The target is a FimD/PapC C-terminal domain-containing protein from Morganellaceae.

Target sequence: MKKGYKLLITLKTPDNKEIPLGAKATMGGDTEYLVSNFNTLYFIADKEKGDIRVTWKQDGNMQQCIIRYDITGTLPTNGIYITKLNCQREI

Starting minibinder: SRPIDLDLKDLRKAKTPREAIRIARRIVKENGLTMISLMFRKGDRIILYFIITDPKDPSREMILRVILYDSGGIDVGPIPNYDDIDDN

Folding the sequences together gives this model.
Amino acid sequence: MKKGYKLLITLKTPDNKEIPLGAKATMGGDTEYLVSNFNTLYFIADKEKGDIRVTWKQDGNMQQCIIRYDITGTLPTNGIYITKLNCQREI
Amino acid sequence: SRPIDLDLKDLRKAKTPREAIRIARRIVKENGLTMISLMFRKGDRIILYFIITDPKDPSREMILRVILYDSGGIDVGPIPNYDDIDDN
Repeated sequence: MKKGYKLLITLKTPDNKEIPLGAKATMGGDTEYLVSNFNTLYFIADKEKGDIRVTWKQDGNMQQCIIRYDITGTLPTNGIYITKLNCQREI
Repeated sequence: SRPIDLDLKDLRKAKTPREAIRIARRIVKENGLTMISLMFRKGDRIILYFIITDPKDPSREMILRVILYDSGGIDVGPIPNYDDIDDN
């Protein structure tokens, strides 16, 4: 089994609204990571930095934002990298 | 410090991730504890991890795993540590 970088990300949105429970987060892998309550995302990444796409439906319309993470040079807590990141909307 | 011991009967009745989170939050709040929820899908199941901590004693901690099968089954139980939070 391959192990990656275990990320625990608290997401911030530009409008300070919560991302709906179950929003999908991906970097193209097989596991479907889902945003939980309080904008909390657990994600296992292959690299120390990258872009995670978060998508959900709101009123029938697809919404998305992008998380740019970089844990290079940081230390994990109990094997998990804990951080707070903006989820930036694509224009 | 004293281990966290929670009555999980109602949680085992959950049918959806939203319901499981709601019930777990209620149990945790009633016991004066805090909770963080992790969620992901693997194949035919959604896996939730609830990281439960005593705000008055951070060494009192419990990680609760809930597995919701698409077929309608549920498994609820503690796991020993963070290394067992697994996306497989």

All structures and outcomes described here are computed predictions, and none has been measured.

With phenylalanine in place of Tyr82, in the binder's third helix, the modelled complex seems about as tightly bound. Removing the hydroxyl exchanges packing against target Asn78 for target Tyr42, while contact with target Ile80 persists. Binder Phe40 also loses target Thr31. The hydroxyl appears dispensable here, and the starting design remains the parent, the best design so far.

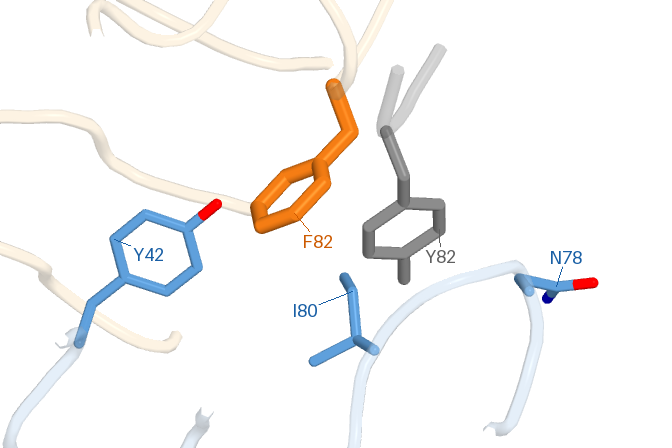
Phenylalanine (orange) in place of binder Tyr82 (gray), with target Tyr42, Asn78 and Ile80 (blue). These views use one predicted model apiece and draw its polar contacts as dashes; a bond that most other predictions lack is treated as absent in the text.

Glutamine in place of binder Arg18, with valine in place of Ile85, is predicted to be worse. Position 18, in the second helix, still meets target Leu21, and position 85, in the third, still meets target Tyr42. Binder Tyr82 gains a backbone hydrogen bond to target Lys6, but binder Ile21 loses target Asn37. The shorter side chains may pack less fully, and the parent stays.

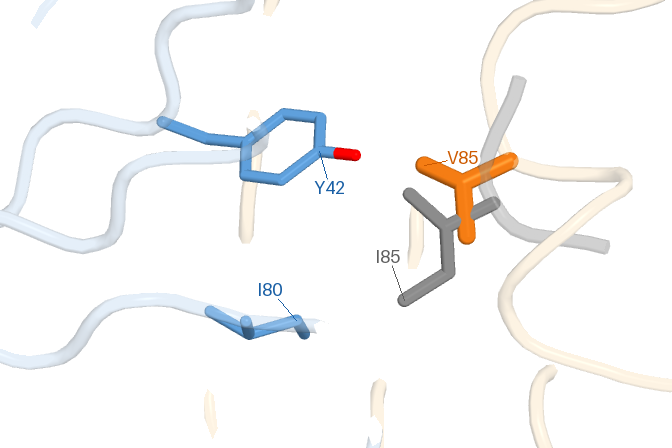
Valine in place of binder Ile85, with target Tyr42 and Ile80.

Here alanine in place of binder Met39 and serine in place of Asp83 are examined. Predicted binding is greatly diminished, and no reliable arrangement emerges. In the parent's first strand, Met39 lies against target Leu21 and Leu34 and pairs with the latter's backbone, whereas Asp83 only grazes target Lys3 and Lys6. Lost hydrophobic bulk is a plausible cause, though the substitutions are not separated.

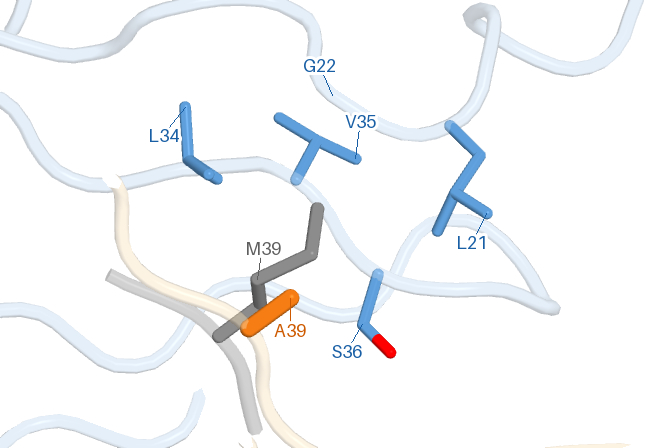
Alanine in place of binder Met39, with target Leu21, Gly22 and Leu34.

With glutamine in place of binder Leu38 and serine in place of Asp87, the modelled complex seems much more loosely bound. Leu38 rests on target Tyr42 in the parent, while Asp87, in the third helix, has no lasting partner. An amide may suit that aromatic surface poorly, but the candidate's placement is too uncertain to tell.

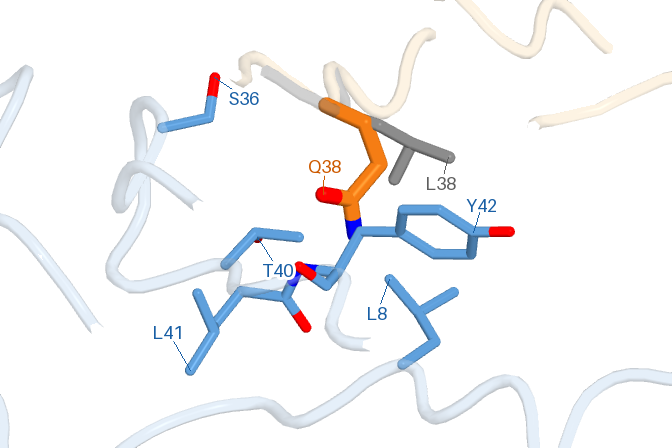
Glutamine in place of binder Leu38, overlaid on the parent's pose, with target Leu8 and Tyr42.

For proline in place of binder Arg25 and asparagine in place of Asp87, the computed call is worse. The parent's Arg25 lies against target Phe38, and the candidate has no dependable docking position. Proline lacks a backbone amide hydrogen and could disturb the second helix, besides removing a long packing side chain.

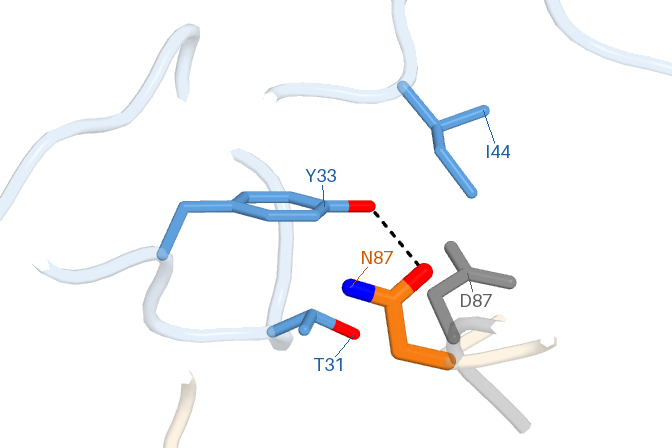
Asparagine in place of binder Asp87, with target Thr31, Tyr33 and Ile44.

This candidate carries glutamine in place of binder Phe40 and leucine in place of Asp87. Expected binding falls sharply, leaving the new contacts unresolved. Phe40, on the first strand, covers target Thr31 and Tyr33 in the parent. A polar amide may replace that ring poorly, although leucine could also contribute.

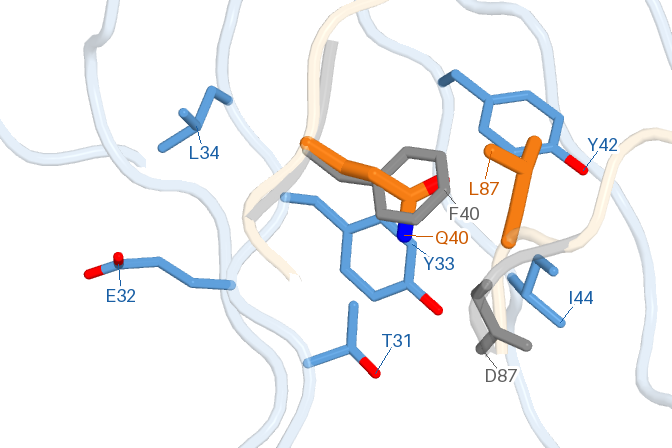
Glutamine in place of binder Phe40 and leucine in place of Asp87, overlaid on the parent's pose, with target Thr31, Tyr33 and Tyr42.

With glutamate in place of binder Ile21 and leucine in place of Arg41, the predicted complex seems far looser, and its geometry is uncertain. Ile21 in the second helix touches target Leu21 and Asn37, while Arg41 lies along target Glu32 and pairs with its backbone. Adding charge beside a leucine and removing positive charge beside a glutamate could both be costly.

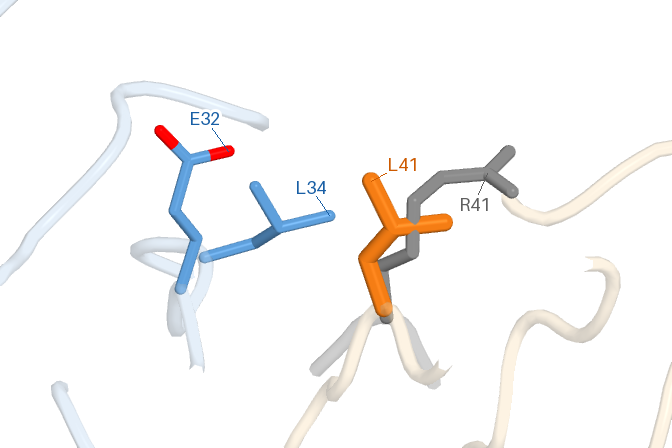
Leucine in place of binder Arg41, with target Glu32 and Leu34.

Leucine in place of binder Ser37, with phenylalanine in place of Tyr82, is predicted to be far worse, with no trustworthy placement. Because the phenylalanine alone is about neutral, suspicion falls on leucine. Ser37 makes a backbone hydrogen bond to target Ser36 and also bonds to target Asn37, a polar setting that probably cannot accommodate a bulky hydrocarbon.

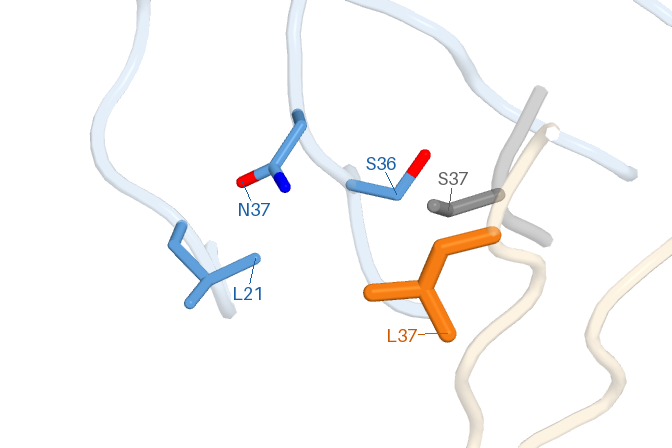
Leucine in place of binder Ser37, with target Leu21, Ser36 and Asn37.

Here methionine in place of binder Arg18 and tryptophan in place of Asp87 are examined. Modelled binding is greatly diminished, and the binder finds no convincing position. The parent's contacts do not explain this: methionine could plausibly pack against target Leu21 as arginine does, and Asp87 has no stable contact to lose.

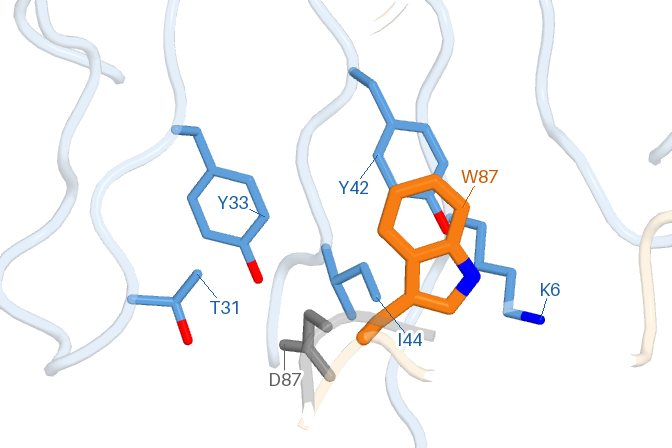
Tryptophan in place of binder Asp87, overlaid on the parent's pose, with target Tyr33, Tyr42 and Ile44.

With valine in place of binder Ile21 and methionine in place of Leu38, the computed complex seems much more loosely bound. Its new contacts cannot be trusted. Both substitutions preserve hydrophobicity, suggesting that shape matters where Ile21 meets target Leu21 and Asn37, where Leu38 meets target Tyr42, or both. The starting design is still the parent.

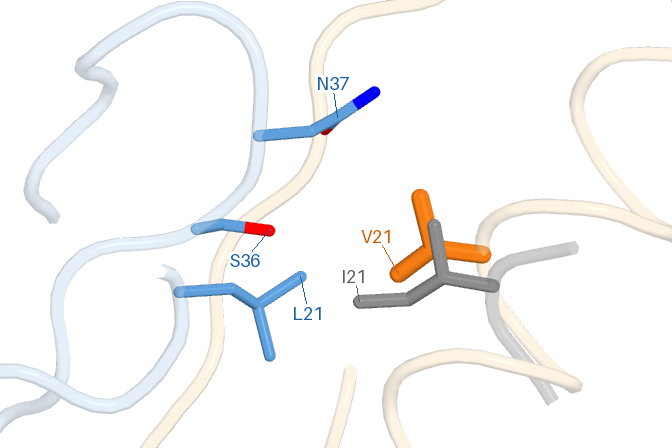
Valine in place of binder Ile21, with target Leu21, Ser36 and Asn37.

For threonine in place of binder Ser37 and methionine in place of Phe40, the computed call is far better. Threonine keeps the backbone hydrogen bond to target Ser36 and adds packing against it, plausibly through its extra methyl group. The flexible methionine retains target Tyr33 and exchanges target Thr31 for Tyr42. Either or both may supply the gain, and the pair passes into the new parent.

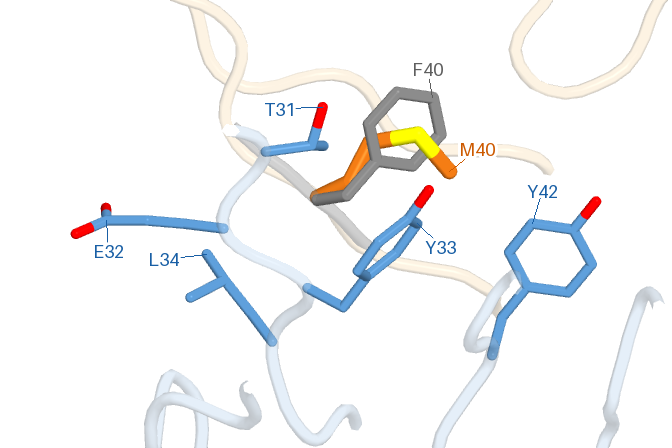
Methionine in place of binder Phe40, with target Thr31, Tyr33 and Tyr42.

This candidate carries histidine in place of binder Arg18 and arginine in place of Met39. Predicted binding drops steeply, without a credible bound arrangement. Both original residues touch target Leu21, and Met39 also covers target Leu34. Charge probably suits this hydrophobic patch poorly, although histidine's share is unknown.

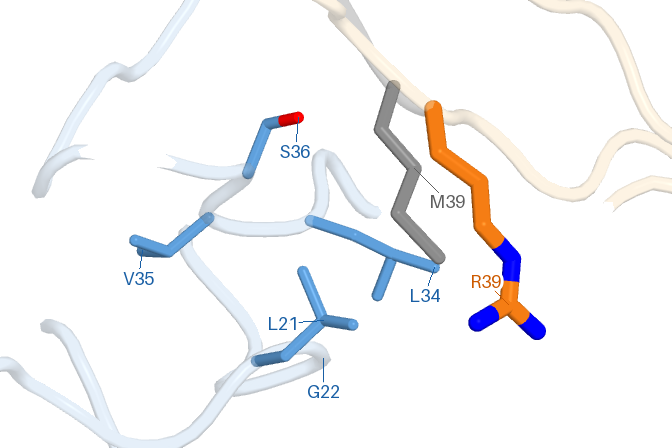
Arginine in place of binder Met39, with target Leu21, Gly22 and Leu34.

With phenylalanine in place of binder Tyr82 and asparagine in place of Asp87, the modelled complex seems more tightly bound. The ring leaves target Asn78 and Ile80 for target Tyr42, while position 87 still lacks a steady partner. Since phenylalanine is about neutral in the starting design, the gain may reflect asparagine, the altered strand beside the ring's new partner, or their combination. Both substitutions are carried forward.

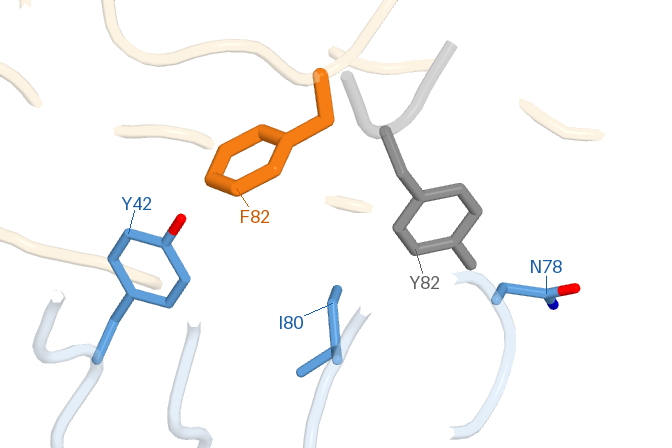
Phenylalanine in place of binder Tyr82, with target Tyr42, Asn78 and Ile80.

For lysine in place of both binder Arg18 and Met40, the computed call is far worse. Position 18 still touches target Leu21, whereas position 40 keeps target Tyr33 but loses target Tyr42. Binder Arg41 gains contact with target Leu34, which evidently does not compensate. A charged amine is probably a poor replacement for methionine beside the two aromatic rings, though the substitution at position 18 may share the cost.

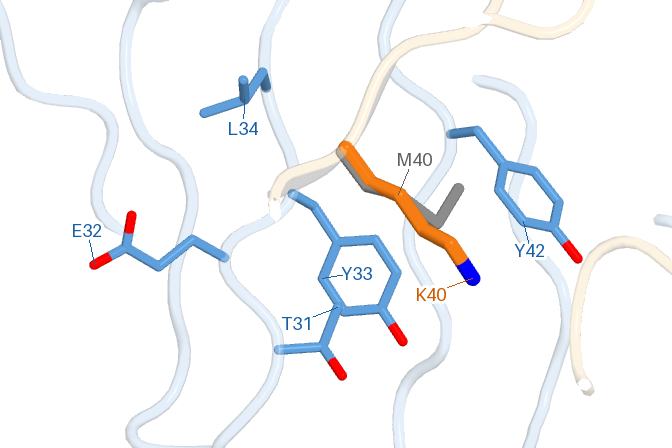
Lysine in place of binder Met40, with target Tyr33, Leu34 and Tyr42.

Here serine in place of binder Thr37 and valine in place of Leu38 are examined. Predicted binding is diminished. Serine keeps the backbone bond to target Ser36 but replaces packing there with hydrogen bonding. Valine still reaches target Tyr42, while binder Met39 loses target Gly22. Trimming these side chains may loosen the strand's fit, and neither substitution is kept.

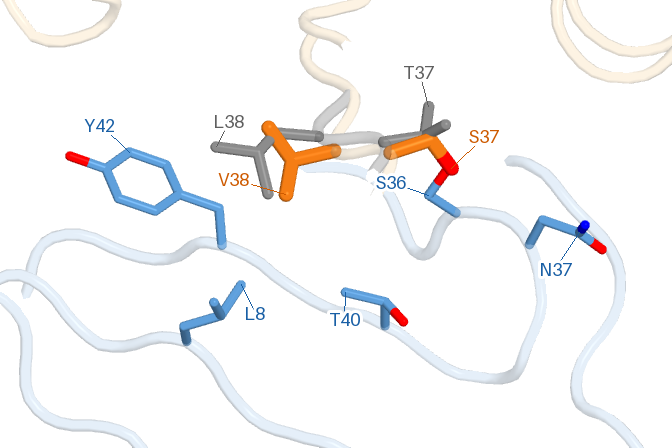
Serine in place of binder Thr37 and valine in place of Leu38, with target Ser36, Asn37 and Tyr42.

With isoleucine in place of binder Leu38, the modelled complex seems more tightly bound. Isoleucine keeps the contact with target Tyr42 and also reaches target Leu8. The two side chains are isomers, so the gain probably comes from shape: branching nearer the backbone may fit this nonpolar site better, and it generally suits a strand. The substitution enters the parent.

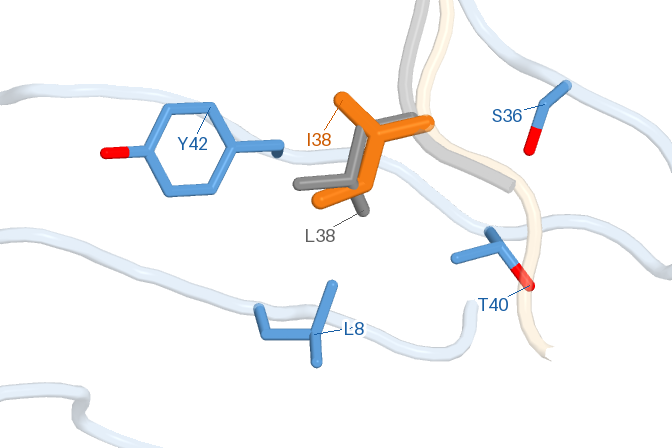
Isoleucine in place of binder Leu38, with target Leu8 and Tyr42.

Isoleucine in place of binder Asp86 is predicted to be far worse. In the parent, this third-helix aspartate lies against target Lys6, forms a salt bridge with it and hydrogen bonds to target Tyr42. Isoleucine merely rests against the tyrosine. Elsewhere, binder Lys42 loses its salt bridge to target Glu32, and binder Ile85 parts from target Tyr42. The carboxylate appears to provide a polar anchor that a hydrocarbon cannot replace.

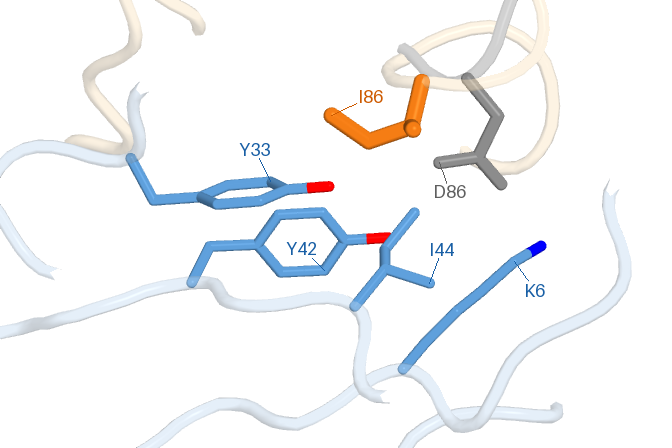
Isoleucine in place of binder Asp86, with target Lys6 and Tyr42.

This candidate carries glutamate in place of binder Ile21 and valine in place of Asp86. Expected binding is greatly diminished. Glutamate hydrogen bonds to target Asn37 but gives up packing against it and target Leu21. Valine touches target Ile44 instead of bonding to target Lys6 and Tyr42. Although binder Met40 gains target Thr31, binder Arg18, Thr37 and Met39 lose their links to target Leu21, Asn37 and Gly22, respectively. Either substitution could be responsible, since one brings charge to a nonpolar contact and the other removes it from a salt bridge.

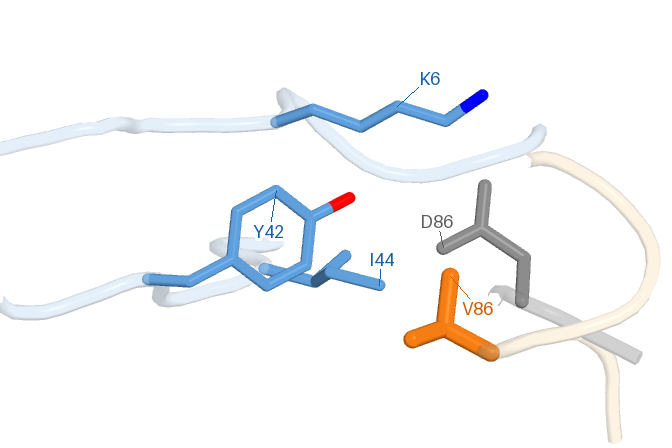
Valine in place of binder Asp86, with target Lys6, Tyr42 and Ile44.

The best design overall has threonine in place of Ser37, isoleucine in place of Leu38, methionine in place of Phe40, phenylalanine in place of Tyr82 and asparagine in place of Asp87. It is predicted to be far better than the start, and its interface is modelled with confidence.

Final minibinder: SRPIDLDLKDLRKAKTPREAIRIARRIVKENGLTMITIMMRKGDRIILYFIITDPKDPSREMILRVILYDSGGIDVGPIPNFDDIDNN

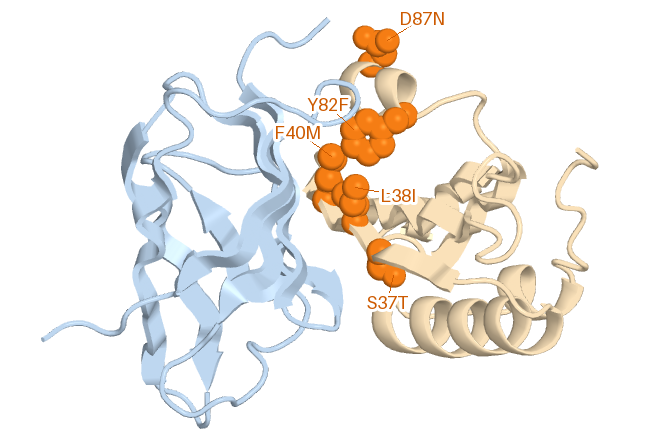
The whole final complex, with the target in pale blue, the binder in pale orange and the side chains that differ from the start as orange spheres.

The predictions favor a binder whose first strand makes backbone hydrogen bonds to target Glu32, Leu34 and Ser36 and carries closely fitted side chains. Binder position 37 suits a small hydroxyl-bearing residue, with threonine in the best design. Position 38 favors isoleucine against target Leu8 and Tyr42, and positions 39 and 40 suit methionine, the first over target Leu21 and Leu34 and the second against target Tyr42.

Around this strand, the favored arrangement keeps binder Arg18 and Ile21 on target Leu21, binder Arg25 on target Phe38, and binder Phe82 and Ile85 on target Tyr42. Complementary charges complete it: binder Lys42 pairs with target Glu32, and binder Asp86 with target Lys6. The clearest thing to avoid is a hydrophobic replacement for Asp86. The predictions also disfavor bulk at position 37, polar or much smaller side chains at positions 38 to 40, negative charge at position 21 and proline in the second helix, though each of these inferences rests on candidates with two substitutions.